Substitutions in a minibinder against a Nocardia HEAT repeat protein

The starting design was a helical minibinder of 94 residues, set against a HEAT repeat domain-containing protein from Nocardia, whose sequence here may represent a single domain. All structures and binding effects were predicted by computation, and none was measured.

Target sequence: MERNRIREGLNSREWEVRCTAARALGTLLPDREALSDLTALLHDEDTAVQQESAESLSRHGGRAGLAIVLTELGRRAEDSDADYIAYRLRDLQIFEQVPIPCTAREMKAELTVEARAGLDQLEDLFDVDFTA

Starting design: MSEEEKEILYKVYAEMYDLMIDEAAYFLENPDSDPEELKDRLKEKFEELIEEYEDKVSEEGRKIMNKMADGFLPQFKLTLGNPNTMIYLVKRRQ

Co-folded model of the target and the binder:
């Protein structure tokens, strides 16, 4: 998919078009510009776009992608709209076996304070991890 | 916990998620519906599902199923408050 078409989609007024662009950016990772664009989309006005960006980062962004999403959760701990992101990550872990807890555990010592707060928030969502 | 019990819990989780998305899809088609009545209806479906599987799992498994239901209900309420998120989730399941 052409980068110019993806970037045009990012500027659309239609949230569904922006979601399609976020998914397409995920397929370009670990490309640095794609990572930067997905990070910006975590602040999109539409929570559906935020969820799609978080998914792309978690699936395809490796350690860097997951750290970015955890940082956002930690920064927005008091923002109920960020709960959509947390729920999306839980669903990815359960349904699609994206290894979020395993990856986060491996990088825990390297996480910033905010990313650690995001990880704590995510771990509190599951009292018992029966999937690991 | 045995691998057999883990498989049951994965299945119950998936069924609860599908029930939640079914109720969200219903709300999209019936926007005059009372969200609190839909939440109560979903809770009853979760209780029936737990009852179906409770004899097949340990005491720990029963606690996990109840915790799943307690987690899905707030997620459902949050989802109903956001039409684009409802549409997004319904379409992604398909």
């Amino acid at each position: 998919m052409e980068r110019n078409r993806i970037r045009e989609g990012l500027n659309s007024r239609e949230w569904e078009v922006r979601c399609t662009a976020a998914r397409a950016l995920g397929t370009l990772l670990p490309d640095r510009e794609a990572l930067s664009d997905l990070t910006a989309l975590l602040h999109d006005e539409d929570t559906a776009v935020q969820q799609e960006s978080a998914e792309s980062l978690s699936r395809h962004g490796g350690r860097a992608g997951l750290a970015i999403v955890l940082t956002e959760l930690g920064r927005r701990a008091e923002d109920s709209d960020a709960d959509y992101i947390a729920y999306r990550l839980r669903d990815l872990q359960i349904f699609e076996q994206v290894p979020i807890p395993c990856t986060a555990r491996e990088m825990k010592a390297e996480l910033t304070v905010e990313a650690r707060a995001g990880l704590d928030q995510l771990e509190d969502l599951f009292d018992v991890d029966f999937t690991a | 916990m045995s691998e057999e019990e883990k498989e049951i819990l994965y299945k119950v989780y998936a069924e609860m998620y599908d029930l939640m998305i079914d109720e969200a899809a219903y709300f999209l088609e019936n926007p005059d519906s009372d969200p609190e009545e839909l939440k109560d209806r979903l809770k009853e479906k979760f209780e029936e599902l737990i009852e179906e599987y409770e004899d097949k799992v340990s005491e720990e498994g029963r606690k996990i199923m109840n915790k799943m239901a307690d987690g899905f209900l707030p997620q459902f309420k949050l989802t109903l408050g956001n039409p684009n998120t409802m549409i997004y989730l319904v379409k992604r399941r398909q």

Binder helix 1 lay against target I94, F95 and F130. Helix 3 ran from target F130 to Y87 and Y84, while helix 4 covered target W15 and met the acidic E16, E52 and E55. Each trial was made on the baseline, the best design up to that point, and compared with it.

1. The Y88F variant's affinity for the target was estimated to be lower than that of the baseline. On binder helix 4, the tyrosine had hydrogen-bonded to target E52 and rested against W15, C19, A48 and Q51. Phenylalanine still touched W15, C19 and E52 but lost the hydrogen bonds and the contacts with A48 and Q51. The hydroxyl probably helped seat the ring in this partly polar site.

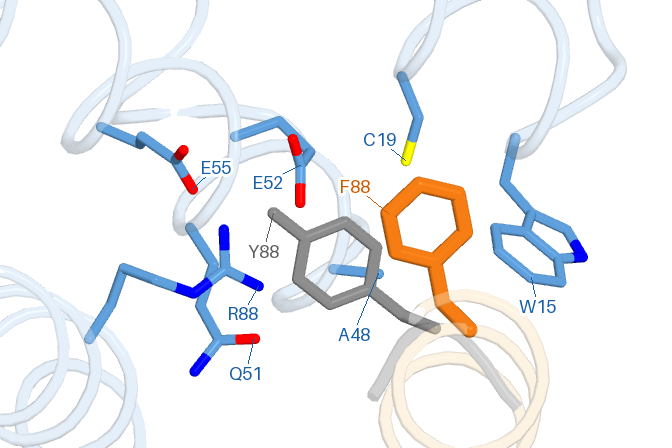
Binder Y88F near target W15, A48, Q51 and E52, with the old side chain gray, the new one orange and target residues blue. The close-ups each come from a single predicted structure, whose polar contacts are dashed; the text counts only contacts that most of the models share.

2. For Y17L, Q75V and R92V together, the predicted effect on binding was a large loss. Binder Y17 had lain against target D91 and F95, Q75 against target Y87, and R92 had formed salt bridges with target E52 and E55. The variant could not be placed reliably on the target. Losing the charge pairing may have mattered, but no substitution could be blamed individually.

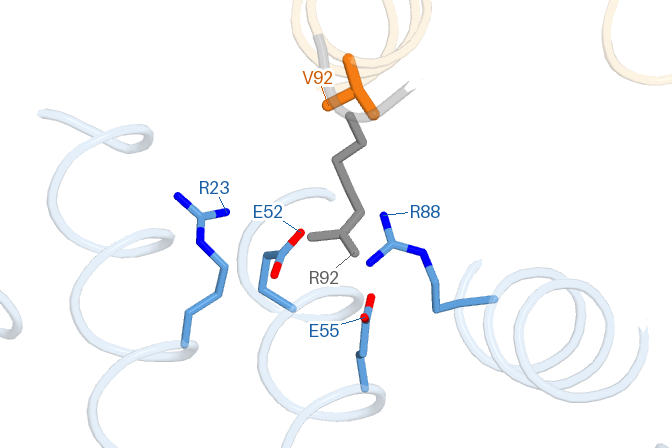
Binder R92V with target R23, E52, E55 and R88.

3. L78F was predicted to leave the binder about as able to bind the target. On helix 3, leucine had touched target D83, Y84 and Y87, whereas phenylalanine touched S80 and Y84. The backbone hydrogen bond to Y84 survived, and the larger side chain apparently traded one set of contacts for a comparable one. Leucine was retained.

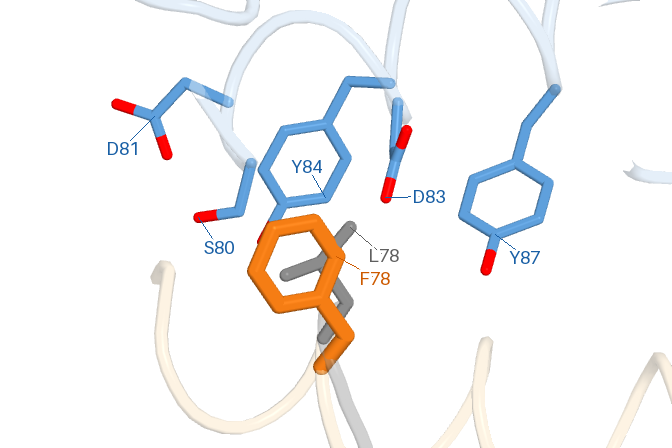
Binder L78F with target S80, D83, Y84 and Y87.

4. The estimated affinity of the K39Q variant was higher than that of the baseline. Neither lysine nor glutamine at this helix 2 position made steady contact with the target, and elsewhere binder L78 lost contact with target D83. The contacts therefore did not explain the gain. K39Q was carried forward.

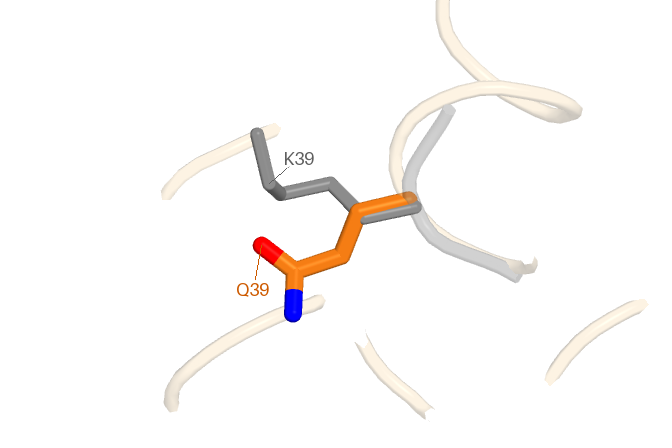
Binder K39Q, with no target residue close enough to be drawn.

5. The computed effect of L78V on binding was a loss. Like leucine, valine lay against target Y84 and kept the backbone hydrogen bond to it, so the contacts offered no explanation. Being short and β-branched, valine may have covered the ring less fully or suited the helix less well than leucine or phenylalanine.

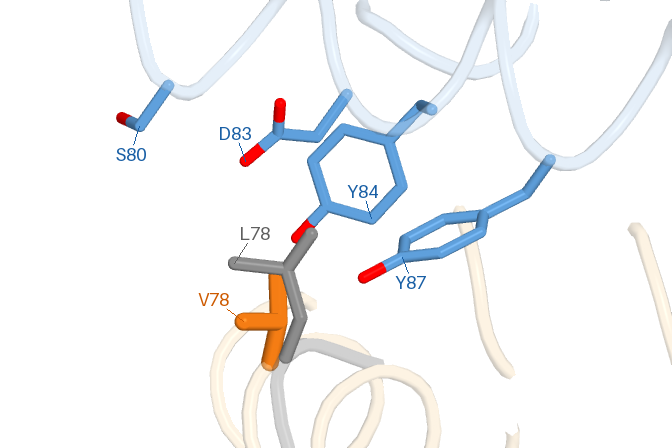
Binder L78V with target S80, D83, Y84 and Y87.

6. The Y10V variant was expected to bind about as well as the baseline. The tyrosine on helix 1 had spanned target I94, F130 and T131, while valine reached only F130. A small nonpolar side chain thus seemed sufficient here, although it brought no advantage and was not adopted.

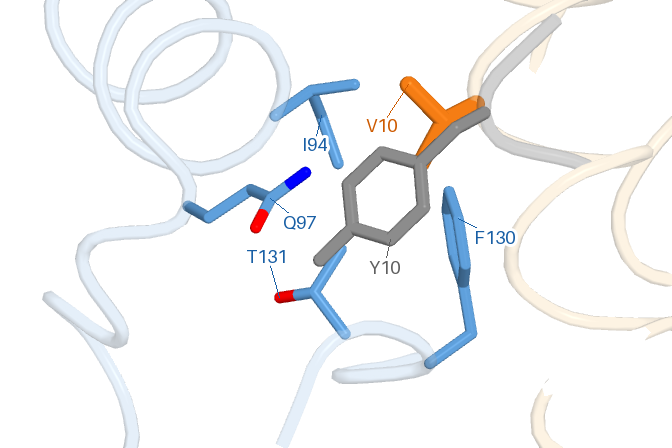
Binder Y10V with target I94, F130 and T131.

7. With Y10N, affinity was estimated to fall below that of the baseline. Asparagine, like valine, kept only the contact with target F130, but this time binder Y13 also lost its hydrogen bond to target D91. A polar amide was presumably a poorer partner for the phenyl ring than valine or tyrosine, and may have unsettled the next turn of the helix.

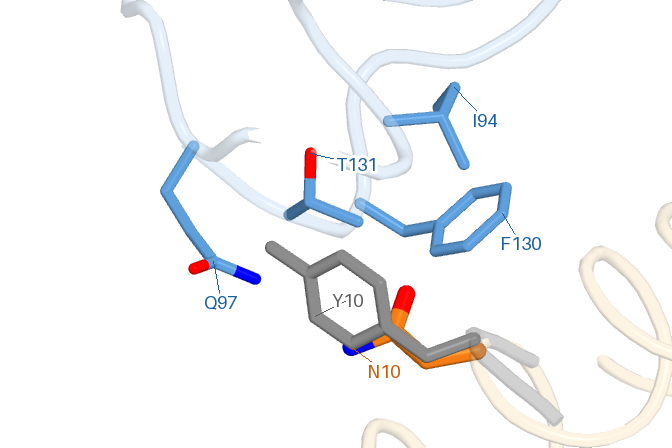
Binder Y10N with target I94, F130 and T131.

8. The prediction for K6E, L9W and Y13L combined was a loss of binding. On helix 1, K6 had grazed target F130, T131 and A132, and L9 had rested on F130; neither replacement held a steady contact. Leucine at position 13 still touched target I94 but gave up the tyrosine's hydrogen bonds to R90 and D91 and its contact with F95. Binder Y10 also came away from the target, suggesting that this stretch had loosened, though the responsible substitution was not isolated.

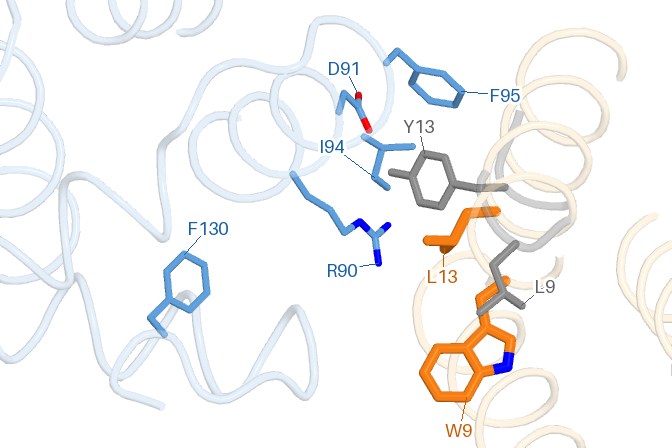
Binder Y13L and L9W with target R90, D91, I94, F95 and F130.

9. K6F was predicted to leave the binder less able to bind the target. Phenylalanine settled against target F130, which lysine had only brushed, but binder Y10 lost target T131 and Y13 lost its hydrogen bond to target D91. The added ring may have gained its contact by displacing its neighbors.

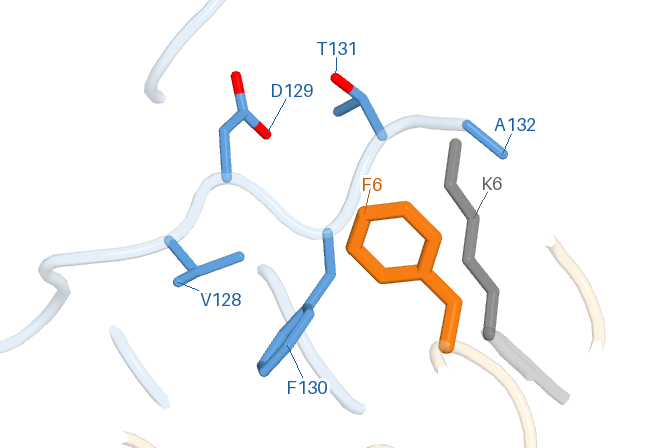
Binder K6F with target F130, T131 and A132.

10. The T85Q variant's affinity was estimated to exceed that of the baseline. On helix 4, glutamine preserved threonine's hydrogen bonds to target T47 and Q51 and its contact with Y84. Binder I64 and L78 gained contacts with target D127 and S80 respectively, while binder N82, N84 and Y88 shed some packing. The longer amide may have reached the same polar partners with better geometry. T85Q joined the baseline.

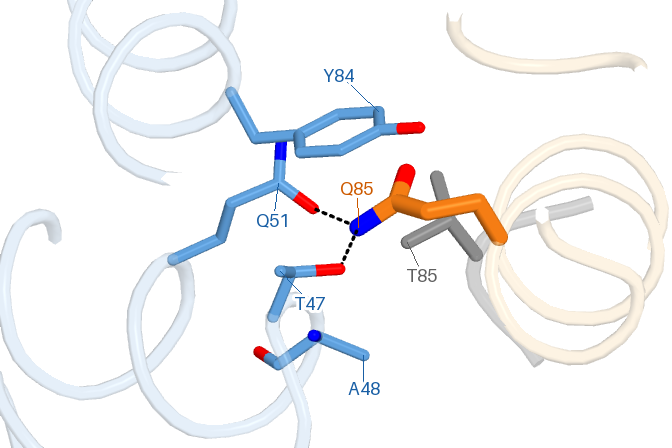
Binder T85Q with target T47, A48, Q51 and Y84.

11. For P74K, the predicted effect on binding was essentially no change. Proline on helix 3 had skimmed target Y87, and lysine skimmed both Y87 and D83 without forming a salt bridge. Binder T79 gained a hydrogen bond to target Y84, and Q85 a contact with target T47, to no evident benefit. The substitution was set aside.

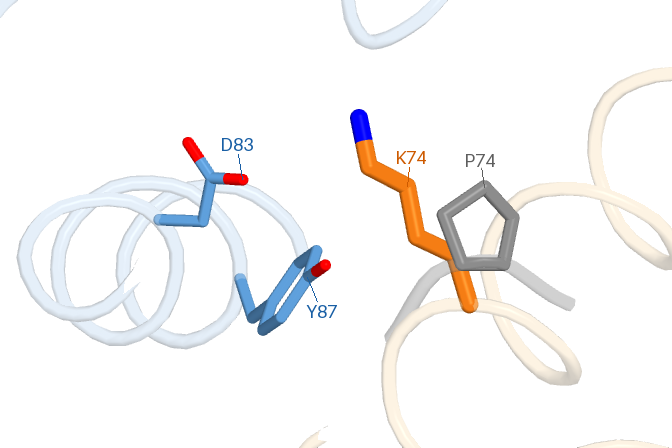
Binder P74K with target D83 and Y87.

12. The M1I variant was expected to be less able to bind than the baseline. Methionine at the binder's N-terminus lay against target F130, and so did isoleucine. The contacts left the loss unexplained, though a flexible, unbranched chain may have fitted the ring more easily.

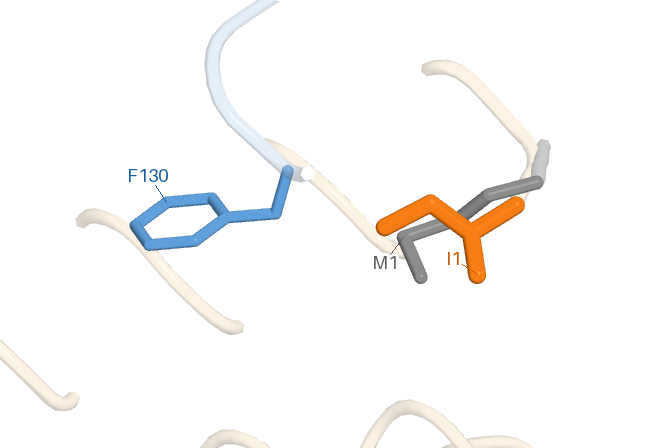
Binder M1I with target F130.

13. Affinity with M1N, L78R and Q85L together was estimated to be lower than that of the baseline. Asparagine lost methionine's contact with target F130. Arginine hydrogen-bonded to the backbone of target S80 but left Y84, to which binder Q75 and T79 formed hydrogen bonds instead. Leucine at position 85 still touched Y84 but could not hydrogen-bond to target T47 and Q51. Any of these losses could have contributed.

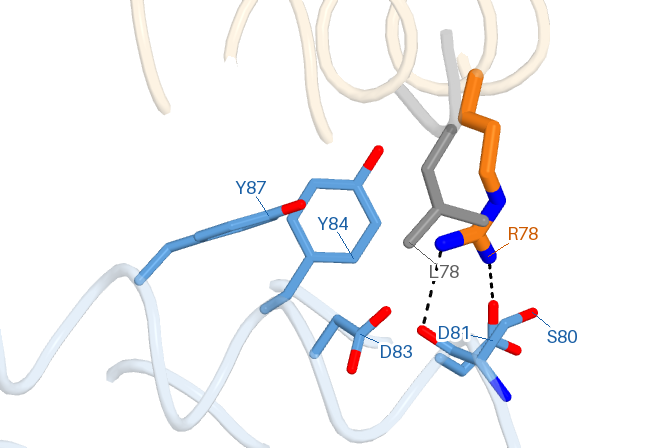
Binder L78R with target S80, D81, D83, Y84 and Y87.

14. The computed effect of D70E on binding was about neutral. Neither acid at this helix 3 position engaged the target steadily, so lengthening the side chain while keeping its charge presumably altered little. Aspartate was kept.

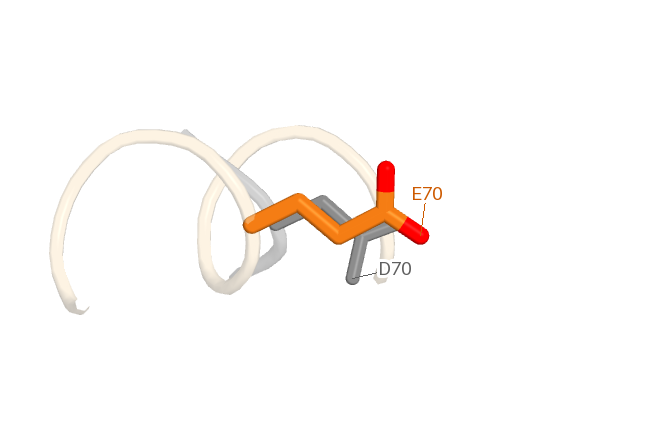
Binder D70E, with no target residue close enough to be drawn.

15. Together, G71V, P74K and L78Q were predicted to leave the binder better able to bind the target. Where glycine had only grazed target Y87 and L125, valine nestled against Y87 and F126. Lysine now formed a salt bridge with target D83. Glutamine kept leucine's packing against target Y84 and replaced its backbone hydrogen bond with bonds to Y87 and the S80 backbone. As P74K alone had been neutral, the gain probably required at least one of the other substitutions. All three were carried forward.

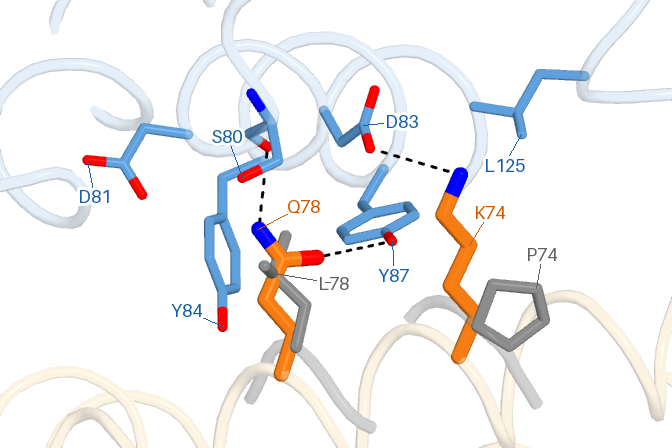
Binder L78Q and P74K with target S80, D83, Y84 and Y87.

16. The Y88I variant's estimated affinity was lower than that of the baseline. Isoleucine still touched target W15 and A48 but lost Q51 and the tyrosine's hydrogen bonds to target E52 and R88. Binder V71 also parted from target Y87. As with Y88F, a purely nonpolar side chain appeared unable to satisfy the charged edge of this site.

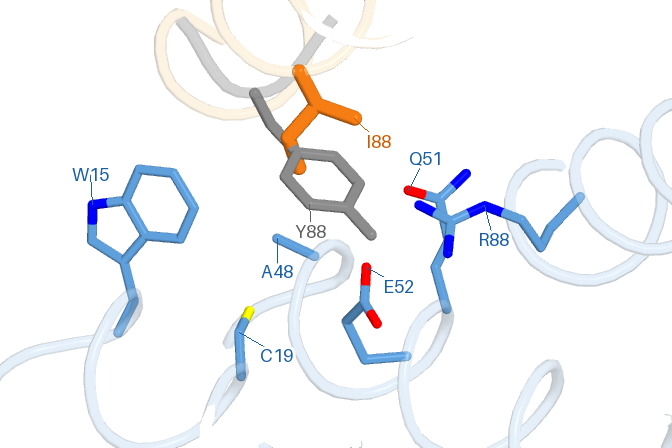
Binder Y88I with target W15, A48, Q51, E52 and R88.

The best design was that of trial 15, carrying K39Q, G71V, P74K, L78Q and T85Q. It was predicted to bind far better than the starting design, and its interface was modelled with confidence.

Final design: MSEEEKEILYKVYAEMYDLMIDEAAYFLENPDSDPEELQDRLKEKFEELIEEYEDKVSEEGRKIMNKMADVFLKQFKQTLGNPNQMIYLVKRRQ

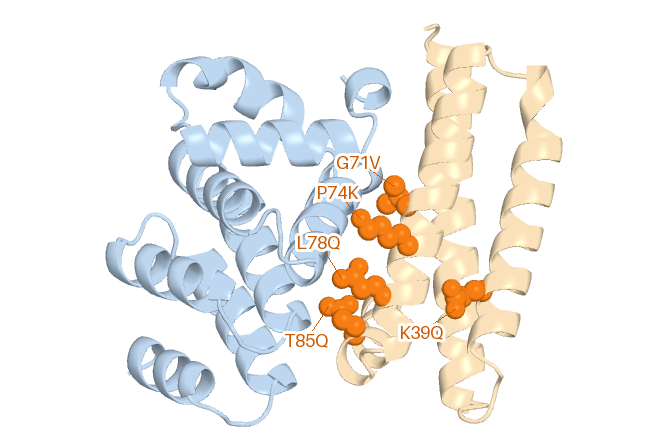
The final complex, with the target pale blue, the binder pale orange and side chains that differ from the start as orange spheres.

Overall, the predictions favored nonpolar cover for the target's exposed rings, combined with hydrogen bonds at their edges. Target F130 was surrounded by binder M1, L9, Y10, I64 and M68, with tyrosine or valine acceptable at position 10. Binder Y13 and Y17 lay against target D91 and F95. On helix 3, the favored combination was valine at 71 against target Y87 and F126, lysine at 74 opposite D83, and glutamine at 78 among S80, Y84 and Y87. On helix 4, glutamine at 85 suited target T47 and Q51, and tyrosine at 88 linked W15 to E52, while binder K91 and R92 paired with the target's glutamates. Glutamine at 39 was favored for no evident structural reason.

The predictions argued against replacing binder Y88 with a nonpolar residue, and against asparagine at 10, phenylalanine at 6, isoleucine at 1 and valine at 78. More tentatively, since these were tried only in combination, they discouraged removing the polar groups that bonded to the target from binder positions 13, 85 and 92.